# Replacements in an antibody Fv against a MarR family regulator

The target was a MarR family transcriptional regulator from Chloroflexota, with the sequence: MAQDSIAKTDTQDHIRMWRSFLETHSTVVKYLERRMQEQHSLPLAWWDVLQQLADDPEGRLRMGDLADSVLLTRSGITRLVDRMIVAGLVAREPCPGDRRGYYAVITQLGRDTIEKVGPDHSKDAWEIFLGHITEEEADVLGKVFNRVLTASR

The starting Fv, numbered sequentially along each chain, was: VH: QVQLVQSGAEVKKPGSSVKVSCKASGGTPGIYVLNWVRQAPGQGLEWMGGILNLLGRANYAQKFQGRVTITADKSTSTAYMELSSLRSEDTAVYYCARETFYESEDQTLTMVWGQGTTVTVSS VL: QSVLTQPPSASGTPGQRVTISCSGSSSNIGISDVNWYQQLPGTAPKLLIYDDDERPSGVPDRFSGSKSGTSASLAISGLQSEDEADYYCAAGGDEPGTIVFGGGIKLTVL

Here is the predicted structure of the unmutated complex.
Amino acid sequence: MAQDSIAKTDTQDHIRMWRSFLETHSTVVKYLERRMQEQHSLPLAWWDVLQQLADDPEGRLRMGDLADSVLLTRSGITRLVDRMIVAGLVAREPCPGDRRGYYAVITQLGRDTIEKVGPDHSKDAWEIFLGHITEEEADVLGKVFNRVLTASR
Amino acid sequence: QVQLVQSGAEVKKPGSSVKVSCKASGGTPGIYVLNWVRQAPGQGLEWMGGILNLLGRANYAQKFQGRVTITADKSTSTAYMELSSLRSEDTAVYYCARETFYESEDQTLTMVWGQGTTVTVSS
Amino acid sequence: QSVLTQPPSASGTPGQRVTISCSGSSSNIGISDVNWYQQLPGTAPKLLIYDDDERPSGVPDRFSGSKSGTSASLAISGLQSEDEADYYCAAGGDEPGTIVFGGGIKLTVL
């Protein structure tokens, strides 16, 4: 009787944790997107692209690699990048030996946008999420997420 | 939904400068470039440059680099194009055109044009 | 000068289908979206087609755009007398945040 109830409780606790993870992710992303829109009129997806390109040592990624690297971008990465190119934040360069392939390349305007927006975004990320997590909790979460991501390869 | 209204016609002498204004009304927050495009009599459209609202940073066509300055005043919702060292071939209608890349509810590209400003350069 | 090439004029009769061409290169049309603008006599240009083939609200579906490689086309079906205007293609230039226009084409409706 009690053993069966304990087993069901463990299952229910994992389900609650899973739902809390999903709700936390949705809540954090919505908050960050609203804040960035309010302060800078910049979509979070555009920020994500800029950060991925800037993280590359040469400031560039093939479109396929960019699509795999973005964390917060909805579908339609090619159309999104096309708009960023017209805005002057990204450039397109042909890939040597691949006439259908292109590099997306961050421009100086894109880097200046990161510099302008970055401090406010970091502050918001701290306020909504990072500031609520202890060092010990971050370590445990890091290990759990790393194990899950490794298993999904 | 955004409306662009430009300043009135101007007559200028060679060697002087002209500053054309473009005031926006309506519209919603978003990312846009306010472009300047000119059209000489009987000629086609020629892009001069544009200013991205996100950074207040202008970009210019190579032909006009060094002669054109594009600025914006967010407090008055007004953009400006100043063309210096005027020549007779600068006689044209000057348009502002706002190209919106992102609106919070819809990512549809839009392009809205002002009515045009005639600049005549003559002795 | 204009990197995008358009024929200087075209003509058609009411009800006809007319195709207006625009030729560019791999550094403009080949890697960027094409817009089309209609300019009626004595008026500012108006956006007719964006993103190669999309119509803004209020533009009739008899206007259509297409792109193949480094060339773009505007097709007008069911030609009407009010379609008599200048038509310009535009694309991104070889530097980010720049625009290049075609030379324009005067369409006459006979």
């Amino acid at each position: 009787m009690a053993q069966d109830s304990i087993a069901k409780t463990d299952t229910q606790d994992h389900i609650r944790m899973w739902r809390s993870f999903l709700e936390t992710h949705s809540t954090v992303v919505k908050y960050l997107e609203r804040r960035m829109q309010e302060q800078h009129s910049l979509p979070l997806a555009w920020w994500d692209v800029l950060q991925q390109l800037a993280d590359d040592p040469e400031g560039r990624l093939r479109m396929g690699d960019l699509a795999d690297s973005v964390l917060l971008t909805r579908s339609g990465i090619t159309r999104l990048v096309d708009r960023m190119i017209v805005a002057g934040l990204v450039a397109r360069e042909p890939c040597p030996g691949d006439r259908r392939g292109y590099y997306a390349v961050i421009t100086q305007l894109g880097r200046d946008t990161i510099e302008k927006v970055g401090p406010d975004h970091s502050k918001d990320a701290w306020e909504i999420f990072l500031g609520h997590i202890t060092e010990e909790e971050a370590d445990v979460l890091g290990k759990v997420f790393n194990r899950v991501l490794t298993a999904s390869r | 939904q955004v409306q662009l209204v430009q300043s009135g016609a101007e007559v200028k002498k060679p060697g002087s400068s002209v500053k054309v204004s473009c005031k926006a009304s309506g519209g919603t927050p978003g990312i846009y470039v306010l472009n300047w495009v000119r059209q000489a009599p009987g000629q086609g459209l020629e892009w001069m440059g544009g200013i991205l609202n996100l950074l207040g940073r202008a970009n210019y066509a190579q032909k006009f680099q060094g002669r054109v300055t594009i600025t914006a005043d967010k407090s008055t919702s007004t953009a400006y194009m100043e063309l210096s060292s005027l020549r007779s071939e600068d006689t044209a209608v000057y348009y502002c055109a706002r190209e919106t890349f992102y609106e919070s509810e819809d990512q549809t590209l839009t392009m809205v044009w002002g009515q045009g400003t005639t600049v005549t350069v003559s002795s | 000068q204009s990197v995008l090439t358009q024929p200087p004029s075209a003509s058609g009769t009411p009800g006809q289908r007319v195709t207006i061409s625009c030729s560019g290169s791999s550094s403009n049309i080949g890697i960027s979206d094409v817009n089309w603008y209609q300019q009626l006599p004595g008026t500012a240009p108006k956006l007719l087609i964006y993103d190669d083939d999309e119509r803004p609200s209020g533009v009739p579906d008899r206007f259509s755009g297409s792109k193949s490689g480094t060339s773009a086309s505007l097709a007008i079906s069911g030609l009407q007398s009010e379609d008599e205007a200048d038509y310009y293609c535009a694309a991104g230039g070889d530097e980010p945040g720049t625009i290049v226009f075609g030379g324009g084409i005067k369409l006459t409706v006979l």

All structures and binding effects were computed, and none was measured.

The first variant carried heavy F101S in CDR-H3, where the phenylalanine lay against target W46, V86 and A87. Introduced into the binder, it gave a lower predicted affinity and was dropped. The variant could not be placed reliably on the target. Serine was probably too small and polar to cover this hydrophobic patch.

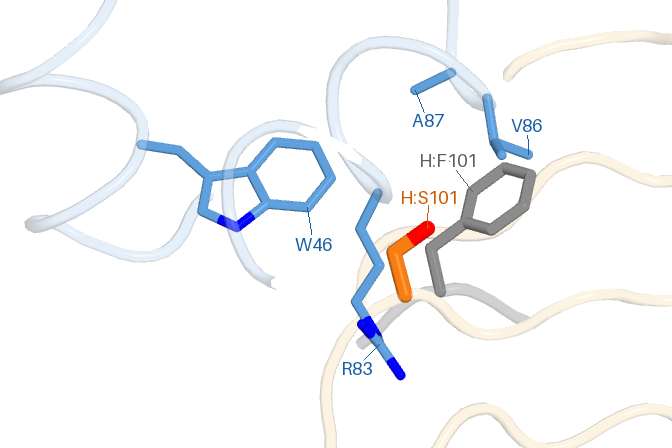
Heavy F101S is shown with the old side chain in gray, the new one in orange, and target W46, R83, V86 and A87 in blue. Here and below, any dashes link polar atoms that lie close in one sampled model; the text counts only contacts that most of the models share.

Light S32L + D33L changed two CDR-L1 neighbors: the serine grazed target R92, and the aspartate sat near the like charge of target D82. In predicted binding, the pair made the Fv superior to the parent sequence, and both were kept. Light L32 still only grazed target R92, while light L33 rested on target D82. Trading charge repulsion for packing was the likely benefit, although neither replacement was tested alone.

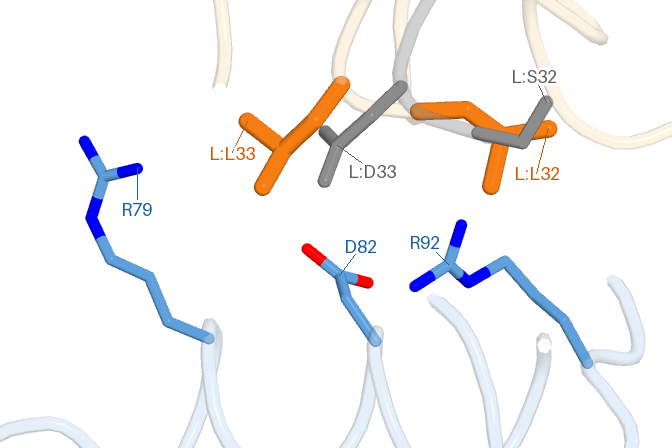
Light S32L + D33L is shown with target R79, D82 and R92.

Heavy T108S removed a methyl group from a CDR-H3 residue with no lasting target contact. The modelled interaction was essentially unaffected, and the threonine stayed. The serine did not engage the target either, which may explain the tolerance. Elsewhere, small gains and losses of contact apparently balanced out.

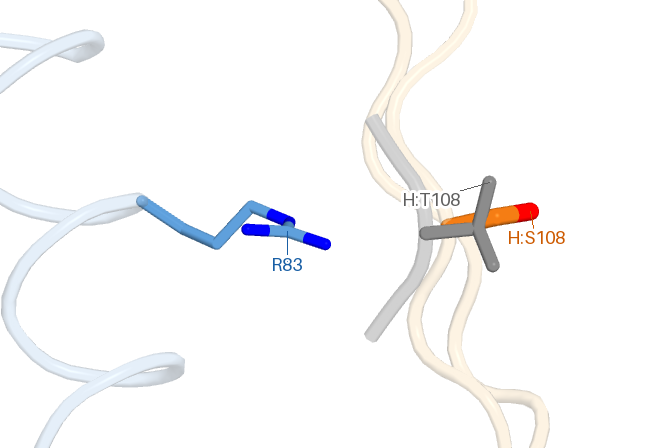
Heavy T108S is shown with target R83.

Heavy F101Y + light P96T altered a ring that now lay against target W46 and R83, and a CDR-L3 proline touching target G88, A91 and T107. The pair left the Fv about as good a binder in the prediction and was not carried forward. The tyrosine kept the ring's contacts, while the threonine retained only target A91. Both may have been tolerated, or one may have offset the other.

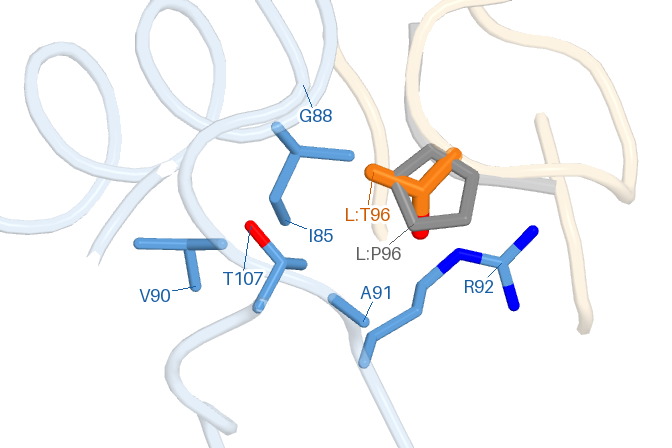
Light P96T is shown with target G88, A91 and T107.

Heavy F101I exchanged the same ring, beside target W46 and R83, for a branched aliphatic side chain. Given this replacement, the variant was expected to surpass the parent sequence in binding, and it became the new parent. The isoleucine touched target W46, V86 and A87, and heavy L52 also reached target A87. Together with the serine and tyrosine variants, this suggested that the site needed hydrophobic bulk and fitted a compact shape better than a ring.

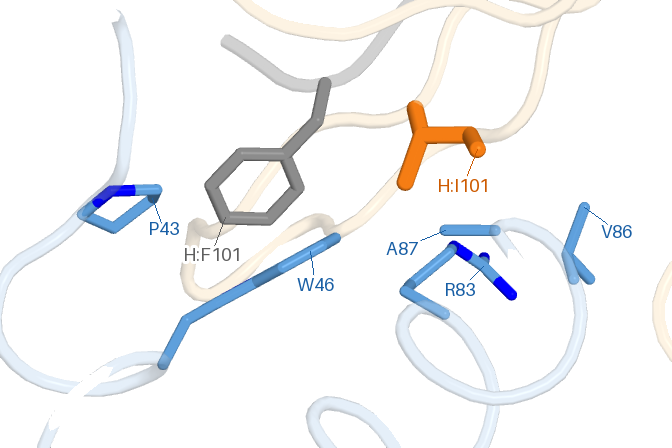
Heavy F101I is shown with target W46, R83, V86 and A87.

Light D51N neutralized a CDR-L2 aspartate that formed a salt bridge with target R83. Its effect on predicted binding was negative, so the aspartate was retained. The asparagine made no persistent contact. Since the two side chains are nearly the same size, the loss of charge was the probable cause.

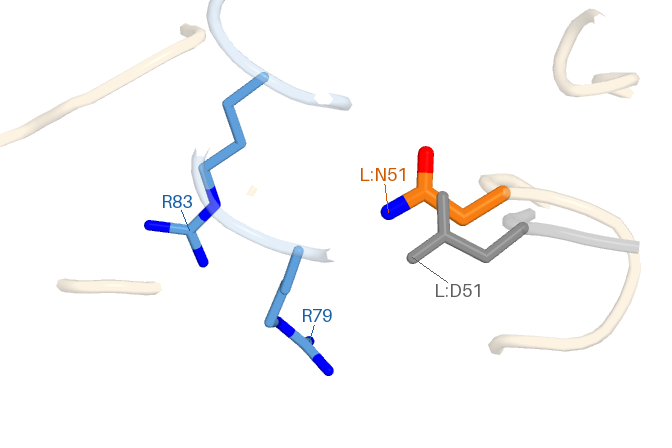
Light D51N is shown with target R79 and R83.

Light G97Y added a ring in CDR-L3, where glycine had only skimmed target I85, V86 and G88. Introduced into the binder, it gave a roughly conserved predicted affinity and was not adopted. The tyrosine reached target A87 and L109, but heavy L52 lost target A87 and light P96 lost target T107. The new packing may simply have substituted for the old.

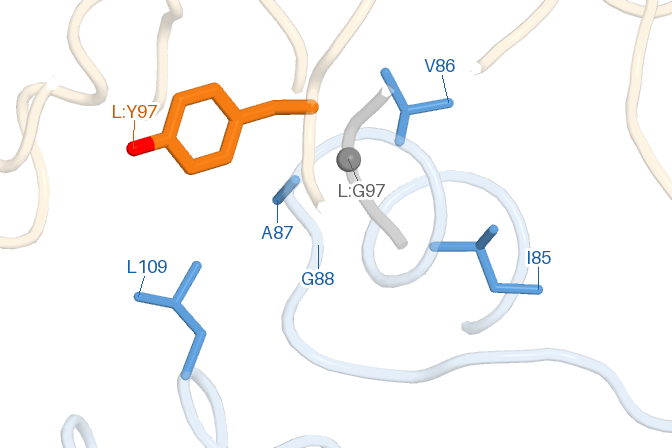
Light G97Y is shown with target I85, V86, A87, G88 and L109.

Heavy Q107V replaced a CDR-H3 glutamine that lay against target R79 and L80, hydrogen-bonded to the backbone of the latter, and bonded through its own backbone to target R83. In modelled binding, the replacement made the Fv superior to the parent sequence, and it was kept. The valine preserved the bond to target R83 and packed against both arginines, while heavy I101 gained a backbone hydrogen bond to target R83. A short, branched side chain may have steadied the loop against the aliphatic stems of the arginines.

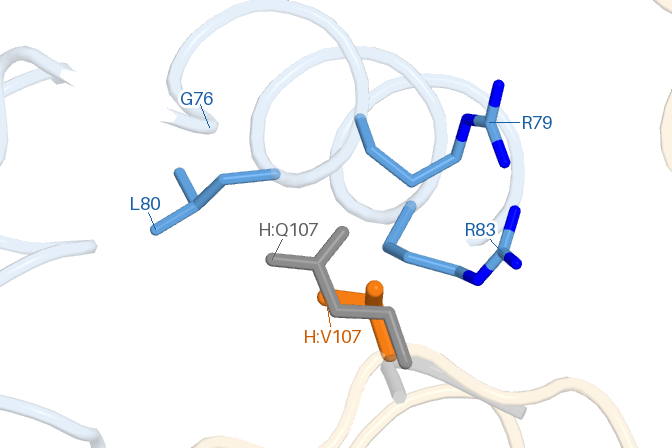
Heavy Q107V is shown with target G76, R79, L80 and R83.

Light G97A added a methyl group to the glycine near target I85, V86 and G88. The predicted interaction suffered, and the glycine stayed. The alanine made only marginal contacts, and neighboring light P96 lost target G88. Size alone could not explain this, since tyrosine had been tolerated. Perhaps both disturbed the loop, and only tyrosine reached far enough to compensate.

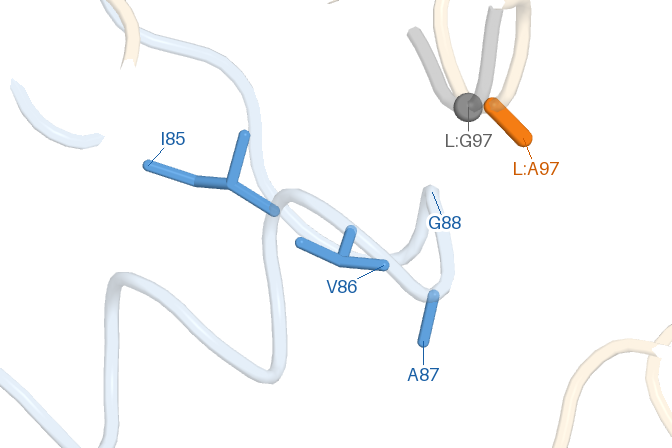
Light G97A is shown with target I85, V86, A87 and G88.

Heavy L54R put a positive charge in CDR-H2, where the leucine rested on target L42. It left the Fv a far weaker binder in the prediction and was rejected. No dependable model of the complex emerged. A long, charged side chain was probably a poor match for this nonpolar contact, because burying a charge is costly.

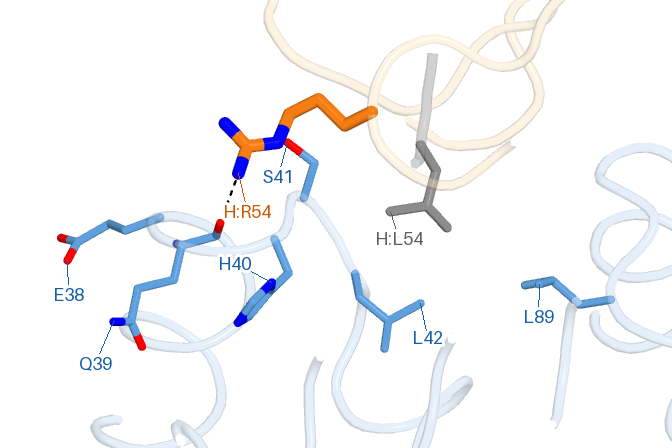
Heavy L54R is shown with target H40, S41, L42 and L89.

Heavy L52T + light P96E changed a CDR-H2 leucine touching target A87 and the proline touching target G88 and T107. The effect on computed binding was strongly negative, and neither was kept. The binding geometry was too uncertain to assign contacts. Making two nonpolar contact residues polar was the likely cause, but their shares could not be separated.

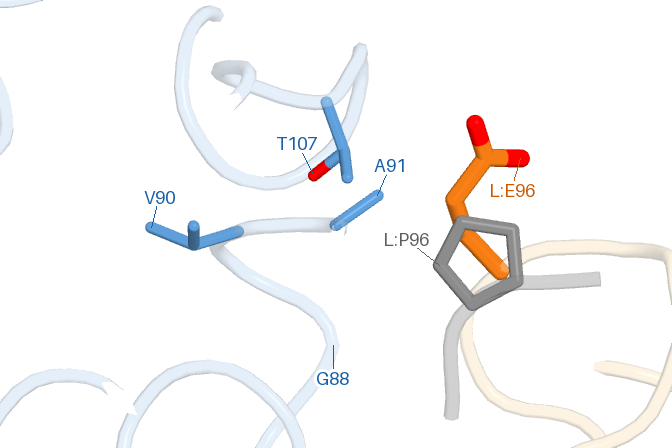
Light P96E is shown with target G88, V90, A91 and T107.

Heavy L55S + Y102L replaced a CDR-H2 leucine lying along target L109, T113 and K116, and a CDR-H3 tyrosine against target P43 and W46. Introduced together, they gave a severely compromised predicted affinity and were discarded. The serine merely brushed target L109 and K116, and heavy L102 held no stable contact. Lost packing at either site, or both, could have been responsible.

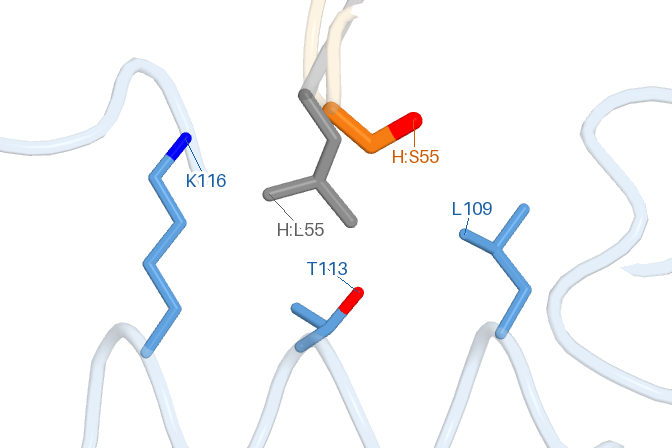
Heavy L55S is shown with target L109, T113 and K116.

Light L32V shortened the CDR-L1 leucine, which by now had settled against target R92. Given this replacement, the variant was expected to fall short of the parent sequence in binding, and the leucine remained. The valine had no consistent contact, which suggested that leucine's extra length was needed to reach the arginine.

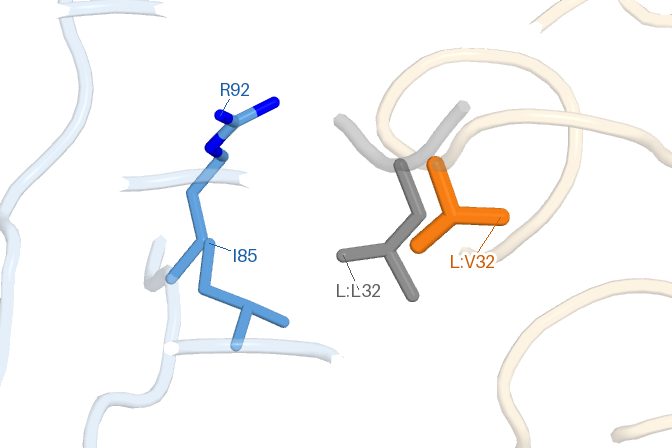
Light L32V is shown with target I85 and R92.

Heavy E99L removed a charge at the base of CDR-H3, where the glutamate only grazed target V86. Its effect on predicted binding was positive, and it entered the parent sequence. The leucine touched target V86 just as lightly, so the contacts did not explain the gain. Removing a carboxylate from beside a hydrophobic patch may have helped.

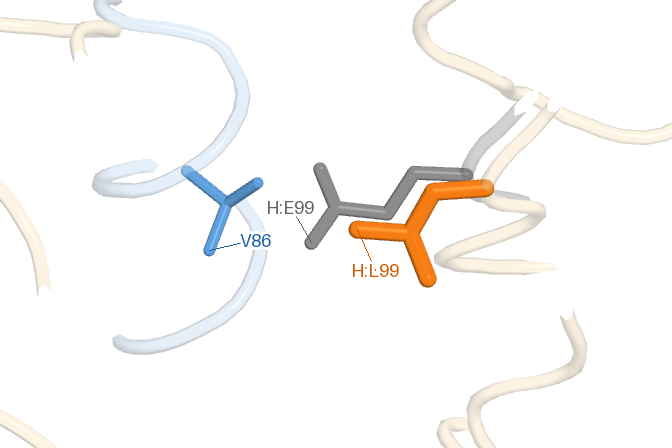
Heavy E99L is shown with target V86.

Heavy Y102S + light G97S replaced the tyrosine, then against target P43, W46 and L80, and the glycine skimming target I85, V86 and G88. Introduced into the binder, the pair gave a much lower predicted affinity and was dropped. Light S97 hydrogen-bonded to the backbone of target G88, but heavy S102 lost hold of the target, and heavy I101 lost its bond to target R83. The missing ring was a plausible cause, as in the earlier pair containing heavy Y102L, though neither variant isolated it.

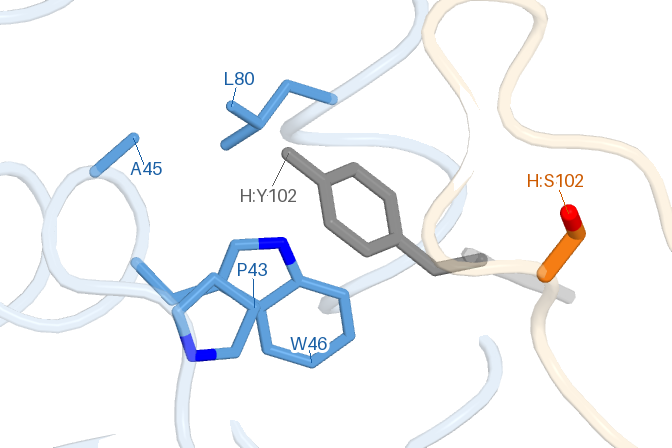
Heavy Y102S is shown with target P43, A45, W46 and L80.

The best design overall combined heavy E99L + F101I + Q107V with light S32L + D33L. It was predicted to bind far better than the starting Fv, with a confidently modelled interface.

Its sequence was: VH: QVQLVQSGAEVKKPGSSVKVSCKASGGTPGIYVLNWVRQAPGQGLEWMGGILNLLGRANYAQKFQGRVTITADKSTSTAYMELSSLRSEDTAVYYCARLTIYESEDVTLTMVWGQGTTVTVSS VL: QSVLTQPPSASGTPGQRVTISCSGSSSNIGILLVNWYQQLPGTAPKLLIYDDDERPSGVPDRFSGSKSGTSASLAISGLQSEDEADYYCAAGGDEPGTIVFGGGIKLTVL

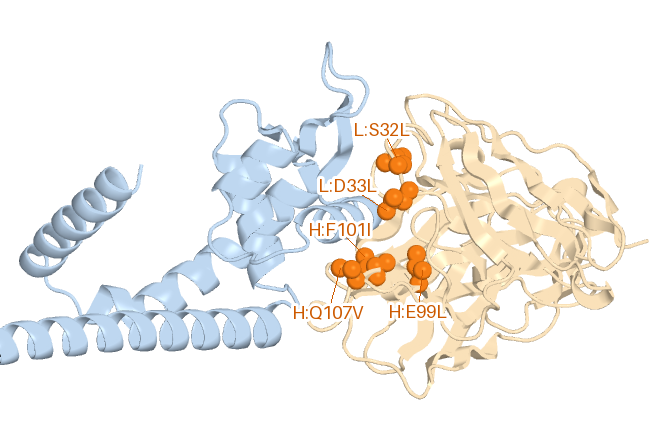
The final complex is shown with the target in pale blue, the binder in pale orange and the side chains that differ from the start as orange spheres.

Overall, the predictions favored a binder that covered the target's nonpolar surface around L42, P43, W46, V86 and A87. They preferred isoleucine at heavy 101 and leucine over glutamate at heavy 99, and leucine over arginine at heavy 54. Paired replacements also pointed to keeping tyrosine at heavy 102 and leucines at heavy 52 and 55, the latter against target L109. Along the charged helix bearing target R79, D82 and R83, the predictions favored an aspartate at light 51 for salt bridges, with valine at heavy 107 and leucine at light 33 for packing. Light 32 appeared to need leucine's reach toward target R92, and nothing tried improved on light P96 and G97. The features to avoid were small polar or charged side chains at the hydrophobic contacts, loss of the charge at light 51, alanine at light 97 and, probably, an acid facing target D82.